# Single-residue changes in a minibinder for PHLOEM PROTEIN 2-LIKE A1

The target was Protein PHLOEM PROTEIN 2-LIKE A1 from Acorus calamus.

Target sequence: MACCLSILSLLSPDEAEEELPDKQYHKFKDIVKDADDKSDLLQRVHSGIYLNKKEMKYWVDESGSNCFMIFARSLQIAWSQEKQYWNWMPSNDSGNEDVEVACLKAVCWLEVAGDFDVSLLSPNVNYEVGFILTMKEFSQGWEQSTVSLKLGRPDNSEQEEEIFLDPEEFKGQWRDLVVGEFNSRDSTGRVTFVLIGGGHWWGGLVVKGAVLRPVKPGFS

Starting binder sequence: MKITITYVKSEEEFFEEIPKLLAQFDDVDSIVFLGALKTEDGREIFIARDKNGNLYVIVRTEE

The predicted pose of the binder on its target:
């Protein structure tokens, strides 16, 4: 079995050790410089690595593509610093993630926005981006008015959709509200994603964060 | 149960009174936004309820 020689056996020990993570995973070393816990990173890369004091979570999916969760504290949420409009609360899921979520009392201008550096995403991959939301038992405004979902792609194309956000789909669970899809291409530029609702009073929304992950081919 | 109604005459006062009300409560579970309406005669109404069942109503009348 002469073909059992691997590319690692052809590299010097120093080259193999320094290059292998980045050859296997896009920009791994740069991403994990911010890891909260730097132990056993390659063993944890598929289950998730918290970055920058739980501002983000990084993982690699089964296809080898980078995925990110941006927690709500790292999103731009209009009025979220004002306790009369929003409260920051611990997540109340079963303790799977101990992070803060943004809980809406009431606003008449709803804006939840994110911006992400595409250089951290795996190149030439179709990604989707969405907000991770739930609804309190008592939520208001969602059946009477639409919200806008806006996507700014790295190629400078834009997408805007108006939808009725059905609170019953979100009550009692965390669900993705998909903003849209884009291709990461040469891994340059930025993607922007925004949930907007204005001219109307909104209440009961809970924002955990936003997620960027590959669109899985072959959804049946 | 107590019902507190606050009447205001302008849109500016309406948007000032709502956050004043909401700020009196410590968190999202202690005050619940129940509805906001515009009536056919042009009034705006904001309704919330605390955890004891007390209702708080803010009404903007047409000037």
């Amino acid at each position: 079995m002469a073909c059992c020689l691997s590319i690692l056996s052809l590299l010097s020990p120093d080259e193999a050790e320094e290059e292998l993570p980045d050859k296997q995973y896009h920009k791994f070393k740069d991403i994990v410089k911010d890891a909260d816990d730097k132990s056993d990173l390659l063993q944890r890369v598929h289950s998730g690595i918290y970055l920058n004091k739980k501002e983000m979570k990084y993982w690699v999916d089964e296809s080898g593509s980078n995925c990110f969760m941006i927690f709500a504290r790292s999103l731009q949420i209009a009025w979220s610093q004002e306790k009369q409009y929003w409260n920051w609360m611990p997540s109340n899921d079963s303790g799977n993630e101990d992070v803060e979520v943004a809980c809406l009392k009431a606003v008449c201008w709803l804006e939840v926005a994110g911006d992400f550096d595409v250089s951290l995403l795996s190149p030439n991959v179709n990604y989707e981006v969405g907000f991770i939301l739930t609804m309190k038992e008592f939520s208001q405004g969602w059946e009477q008015s639409t919200v806008s979902l806006k996507l700014g792609r790295p190629d400078n194309s834009e997408q805007e959709e108006e939808i009725f956000l059905d609170p019953e789909e979100f009550k009692g669970q965390w669900r993705d509200l998909v903003v849209g899809e884009f291709n990461s291409r040469d891994s340059t530029g930025r993607v922007t994603f925004v949930l907007i609702g204005g001219g109307h009073w909104w209440g009961g929304l809970v924002v955990k964060g936003a997620v960027l992950r590959p669109v899985k081919p072959g959804f049946s | 149960m107590k019902i507190t109604i606050t009447y205001v005459k302008s849109e500016e006062e309406f948007f000032e009174e709502i956050p004043k009300l909401l700020a009196q409560f410590d968190d999202v579970d202690s005050i619940v936004f129940l509805g906001a309406l515009k009536t056919e005669d042009g009034r705006e109404i904001f309704i919330a309820r605390d955890k004891n069942g007390n209702l708080y109503v803010i009404v903007r009348t047409e000037e």

All structures and outcomes were computed rather than measured, and real binding may differ.

## p.Ala23Leu

Binder Ala23, in the first helix, grazed target Lys83 and Gln84. The change p.Ala23Leu had no predicted effect on binding, and the parent sequence was kept. Leucine lay more fully against both residues, but contact with these polar side chains probably buried little nonpolar surface.

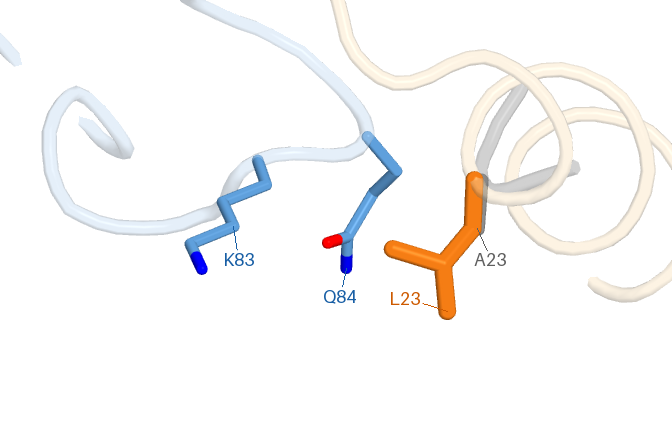
The p.Ala23Leu site with target Lys83 and Gln84, showing the old side chain in gray, the new one in orange and target residues in blue. Each close-up shows one of several predicted models, with close polar atoms joined by dashes; the text goes by what most predictions agree on, which may be fewer bonds.

## p.Asp27His

Binder loop residue Asp27 made slight contact with target Asn87 and Lys105. The p.Asp27His variant was predicted to bind about as strongly as the parent sequence, which was retained. Histidine rested against target Met89, and the negative charge appeared dispensable.

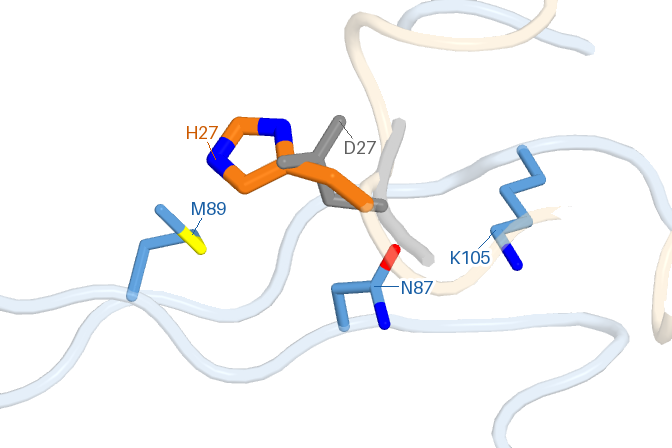
The p.Asp27His site with target Asn87, Met89 and Lys105.

## p.Leu22Gln

In the first helix, binder Leu22 lay against target Gln84 and formed a backbone hydrogen bond to Lys105. With p.Leu22Gln, the modelled complex seemed much more loosely bound, and no reliable placement emerged. A polar amide probably could not replace the hydrophobic packing of leucine.

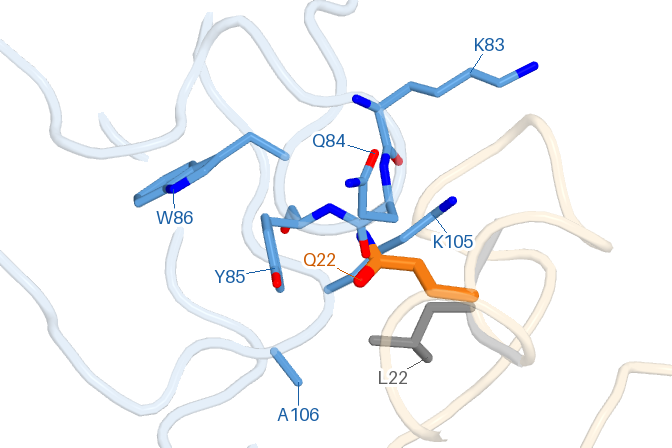
The p.Leu22Gln variant laid onto the parent pose, with target Gln84, Tyr85, Lys105 and Ala106.

## p.Phe14His

Binder Phe14, also in the first helix, only brushed target Trp201. The predicted consequence of p.Phe14His was a large loss in binding, with an uncertain pose. So slight a contact did not explain this, although phenylalanine may have supported the binder's own hydrophobic core.

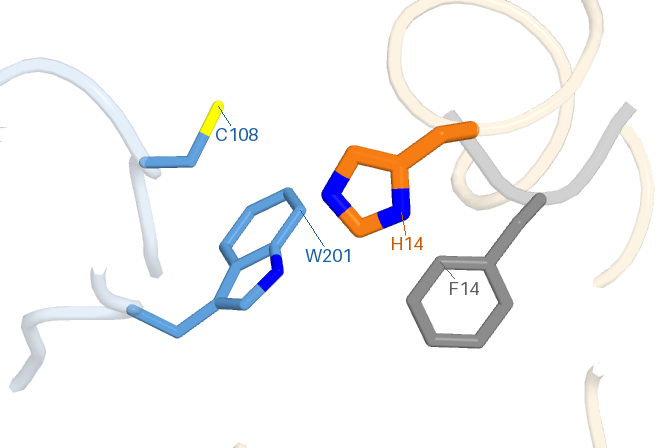
The p.Phe14His variant laid onto the parent pose, with target Cys108 and Trp201.

## p.Leu34Val

Binder Leu34, in the second strand, had marginal contact with target Gln140. The change p.Leu34Val weakened predicted binding and left the binder's position unresolved. Valine is hydrophobic but shorter and branched nearer the backbone, so leucine's reach or shape may have mattered.

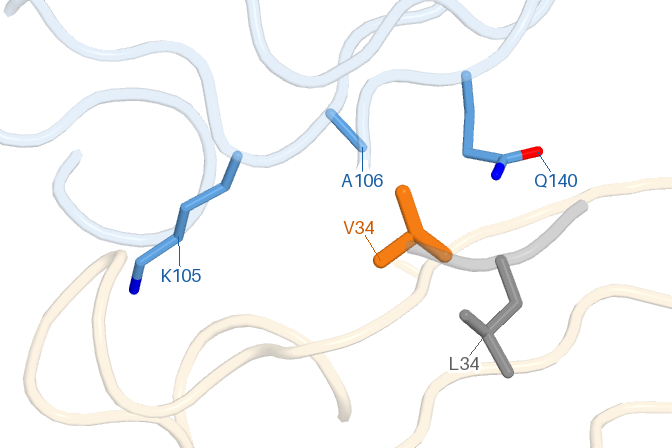
The p.Leu34Val site with target Lys105, Ala106 and Gln140.

## p.Leu34Asn

The change p.Leu34Asn replaced the same leucine near target Gln140. This variant was predicted to bind far more weakly than the parent sequence and could not be placed reliably. Asparagine resembles leucine in outline, which suggested that nonpolar character also counted.

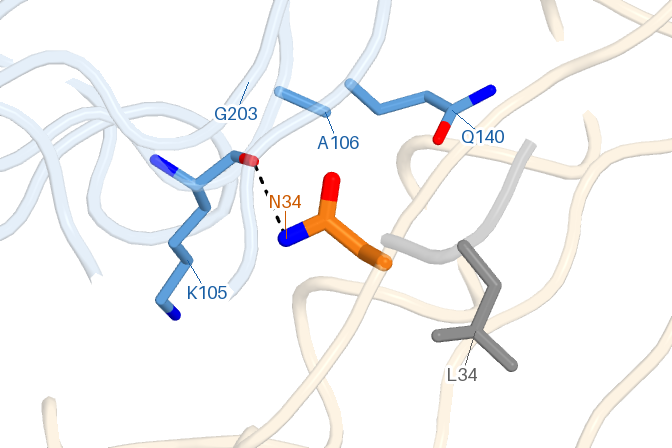
The p.Leu34Asn site with target Lys105, Ala106, Gln140 and Gly203.

## p.Leu22Tyr

In p.Leu22Tyr, an aromatic ring replaced the binder leucine adjoining target Gln84 and Lys105. The modelled complex seemed much more loosely bound and had no dependable arrangement. The rigid ring and its hydroxyl were probably too bulky for this space.

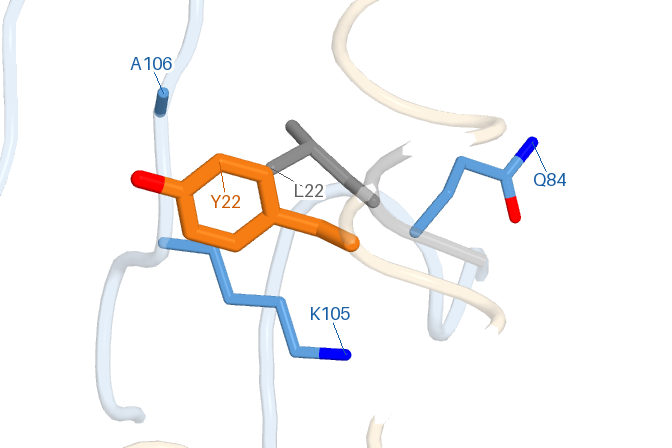
The p.Leu22Tyr site with target Gln84, Lys105 and Ala106.

## p.Asp26His

Binder loop residue Asp26 lightly touched target Asn87 and Lys105. For p.Asp26His, the predicted result was a loss in binding, and the pose was uncertain. Aspartate may have shaped the loop or complemented the positive lysine, although no salt bridge had been seen.

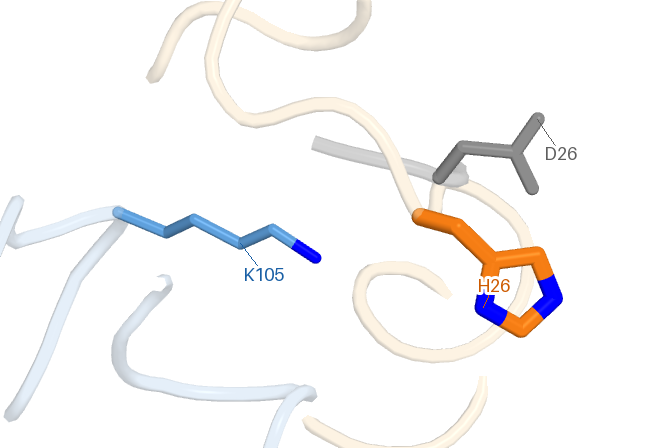
The p.Asp26His site with target Lys105.

## p.Val28Leu

Binder Val28, in the same loop, nestled against target Cys103, Lys105 and Lys136 and formed a backbone hydrogen bond to Asn87. The change p.Val28Leu greatly weakened predicted binding, with no trustworthy pose. The site was probably too snug for a longer side chain, even a hydrophobic one.

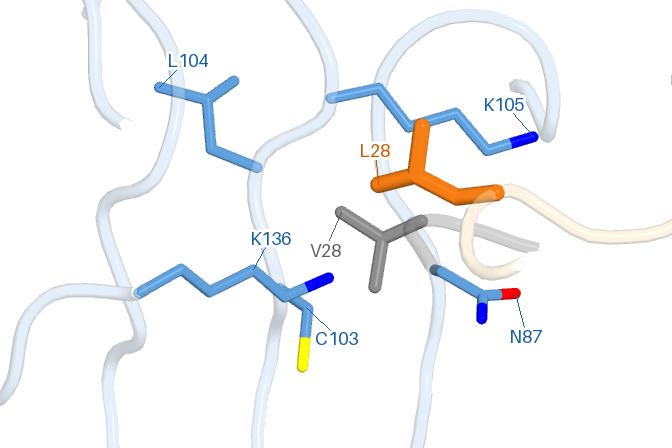
The p.Val28Leu site with target Asn87, Cys103, Lys105 and Lys136.

## p.Leu34Gln

The change p.Leu34Gln put a longer amide at the strand position that skimmed target Gln140. This variant was predicted to bind more weakly than the parent sequence, and its placement was unclear. Valine, asparagine and glutamine thus all fell short, suggesting a need for leucine's size and hydrophobicity together, which its sparse target contact did not explain.

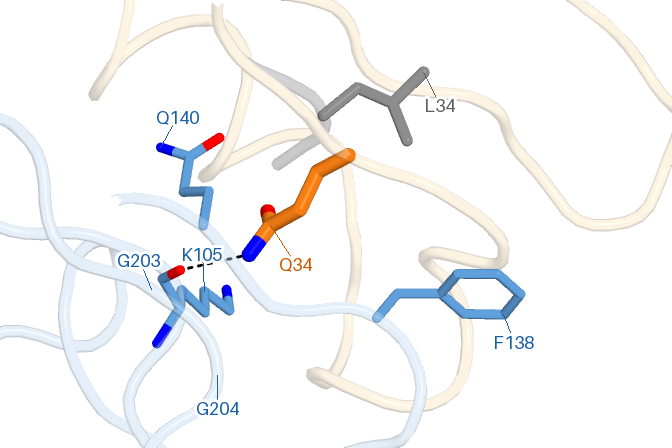
The p.Leu34Gln site with target Lys105, Phe138 and Gln140.

## p.Phe15His

Binder Phe15, in the first helix, sat against target Cys108 and Trp201. With p.Phe15His, the modelled complex seemed more tightly bound, and this variant became the parent sequence. Histidine stayed against Trp201 but left Cys108, and binder Ala36 lost its contact with Trp201. These losses did not explain the gain, though a smaller, more polar ring may have suited the surroundings of the tryptophan.

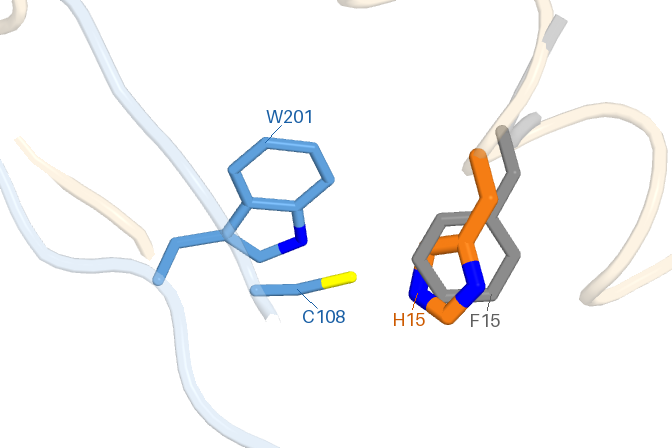
The p.Phe15His site with target Cys108 and Trp201.

## p.Leu22Met

In the new parent sequence, binder Leu22 contacted target Gln84 and Lys105, with a backbone hydrogen bond to the latter. For p.Leu22Met, the prediction showed essentially no difference in binding, and leucine was retained. Methionine preserved these interactions, and binder Asp26 gained a backbone hydrogen bond to target Asn87. A flexible nonpolar chain of similar volume apparently filled the same space.

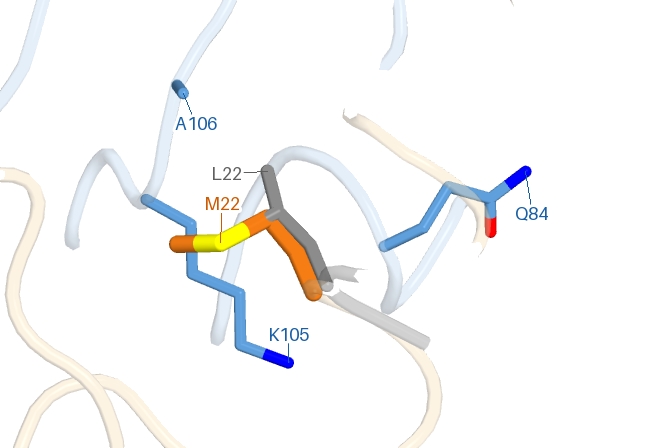
The p.Leu22Met site with target Gln84, Lys105 and Ala106.

## p.Leu22Ala

The change p.Leu22Ala reduced the side chain facing target Gln84 and Lys105 to a methyl group. It greatly weakened predicted binding, and no reliable pose was found. Together with the glutamine, tyrosine and methionine variants, this implied that the site needed a medium-sized nonpolar residue.

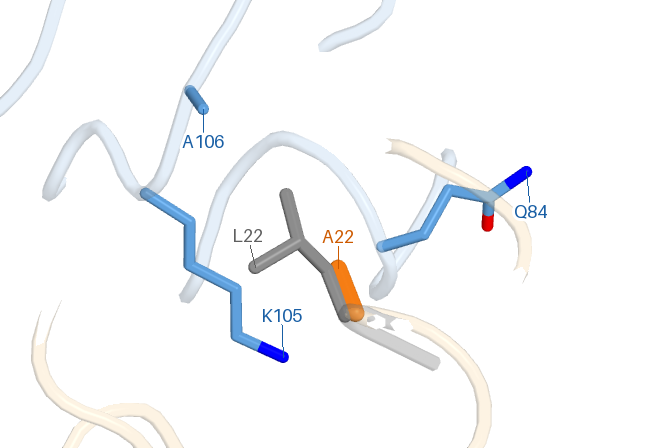
The p.Leu22Ala site with target Gln84, Lys105 and Ala106.

## p.Phe14Val

Binder Phe14 still lay at the fringe of target Trp201. The p.Phe14Val variant was predicted to bind more weakly than the parent sequence. Valine kept a similarly faint contact, so the interface offered no explanation. As with histidine at this position, the binder may have lost internal support from a large hydrophobic ring.

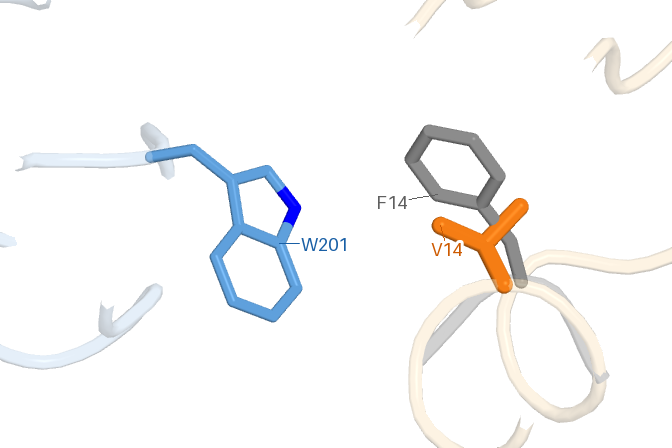
The p.Phe14Val site with target Trp201.

## p.Phe33Met

Binder Phe33, in the second strand, pressed against target Ala106, Gln140, Trp201, Trp202 and Gly203. With p.Phe33Met, the modelled complex seemed much more tightly bound, and the change was carried into the parent sequence.

Methionine itself only grazed target Phe138, but the surrounding interface rearranged. Binder Val28 and Ile31 gained contact with Phe138, and Leu22 reached target Ala106. Binder Pro19 left Gln84, Val32 left Phe138, and Leu34 lost a backbone hydrogen bond it had by then formed to Gln140. Removing the rigid ring may have let the binder settle with its loop closer to Phe138.

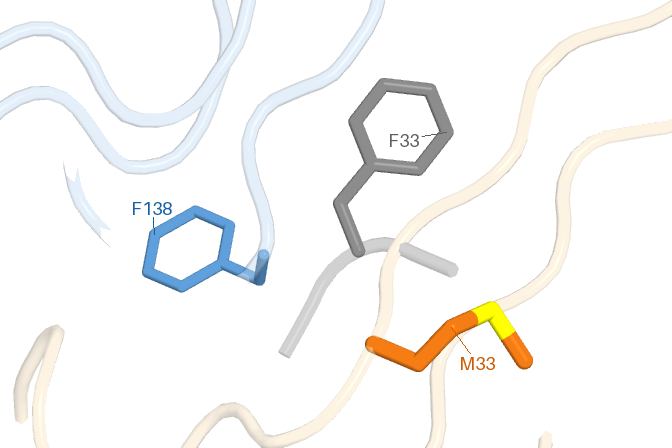
The p.Phe33Met site with target Phe138, showing the old binder laid onto the new pose.

## p.Asp27Asn

Binder Asp27 now rested against target Met89. The change p.Asp27Asn made no appreciable difference to predicted binding and was not adopted. Asparagine kept that contact and added one with target Asn87. As with histidine, this loop position appeared to tolerate a polar residue without a negative charge.

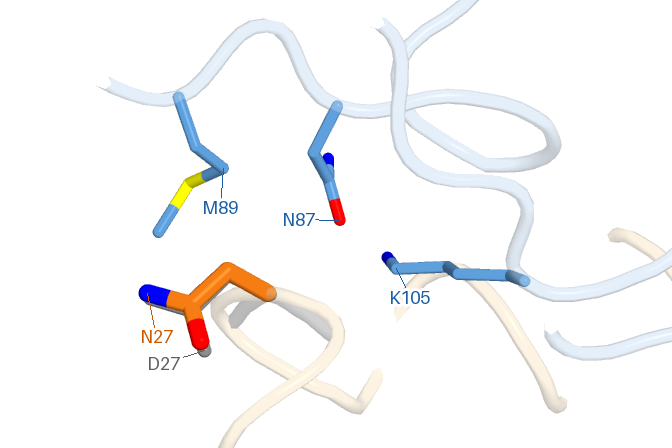
The p.Asp27Asn site with target Asn87, Met89 and Lys105.

## Final design

The best design combined p.Phe15His and p.Phe33Met. It was predicted to bind far better than the starting binder, with a confidently modelled interface.

Final binder sequence: MKITITYVKSEEEFHEEIPKLLAQFDDVDSIVMLGALKTEDGREIFIARDKNGNLYVIVRTEE

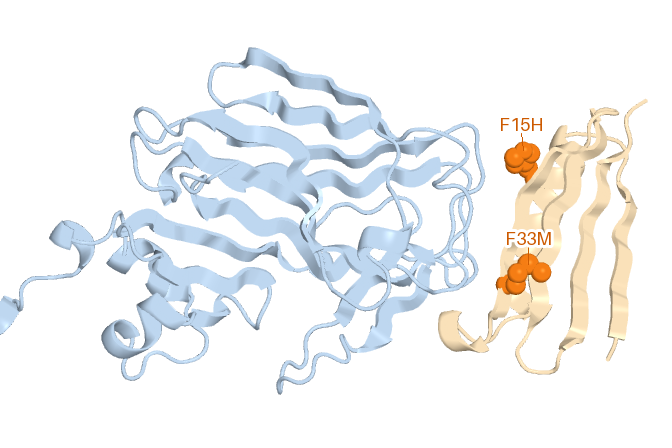
The whole final complex, with the target in pale blue, the binder in pale orange and the side chains that differ from the start as orange spheres.

## What the predictions favored

Target Trp201 was met by binder His15, Ile18 and Phe46, and the predictions favored histidine over phenylalanine at position 15. In the final model, His15 also hydrogen-bonded to Trp201 and touched Cys108. Further along the helix, binder Pro19 lay against target Tyr85. Position 22, facing target Gln84, Lys105 and Ala106, favored leucine or methionine over small, polar or aromatic replacements.

The binder loop supplied backbone hydrogen bonds from Phe25 to target Lys105 and from Val28 to Asn87, plus a salt bridge from Asp29 to Lys136. Compact valine was preferred to leucine at position 28. Binder Val28, Ile31 and Leu34 gave target Phe138 nonpolar partners, while the Ala36 backbone bonded to Gln140. At position 33, flexible methionine was strongly favored over phenylalanine despite touching the target less.

Extra contact at binder positions 23 and 27 brought no predicted benefit. The predictions favored keeping Phe14, Asp26 and Leu34, and argued against treating a residue as expendable merely because it made little contact with the target.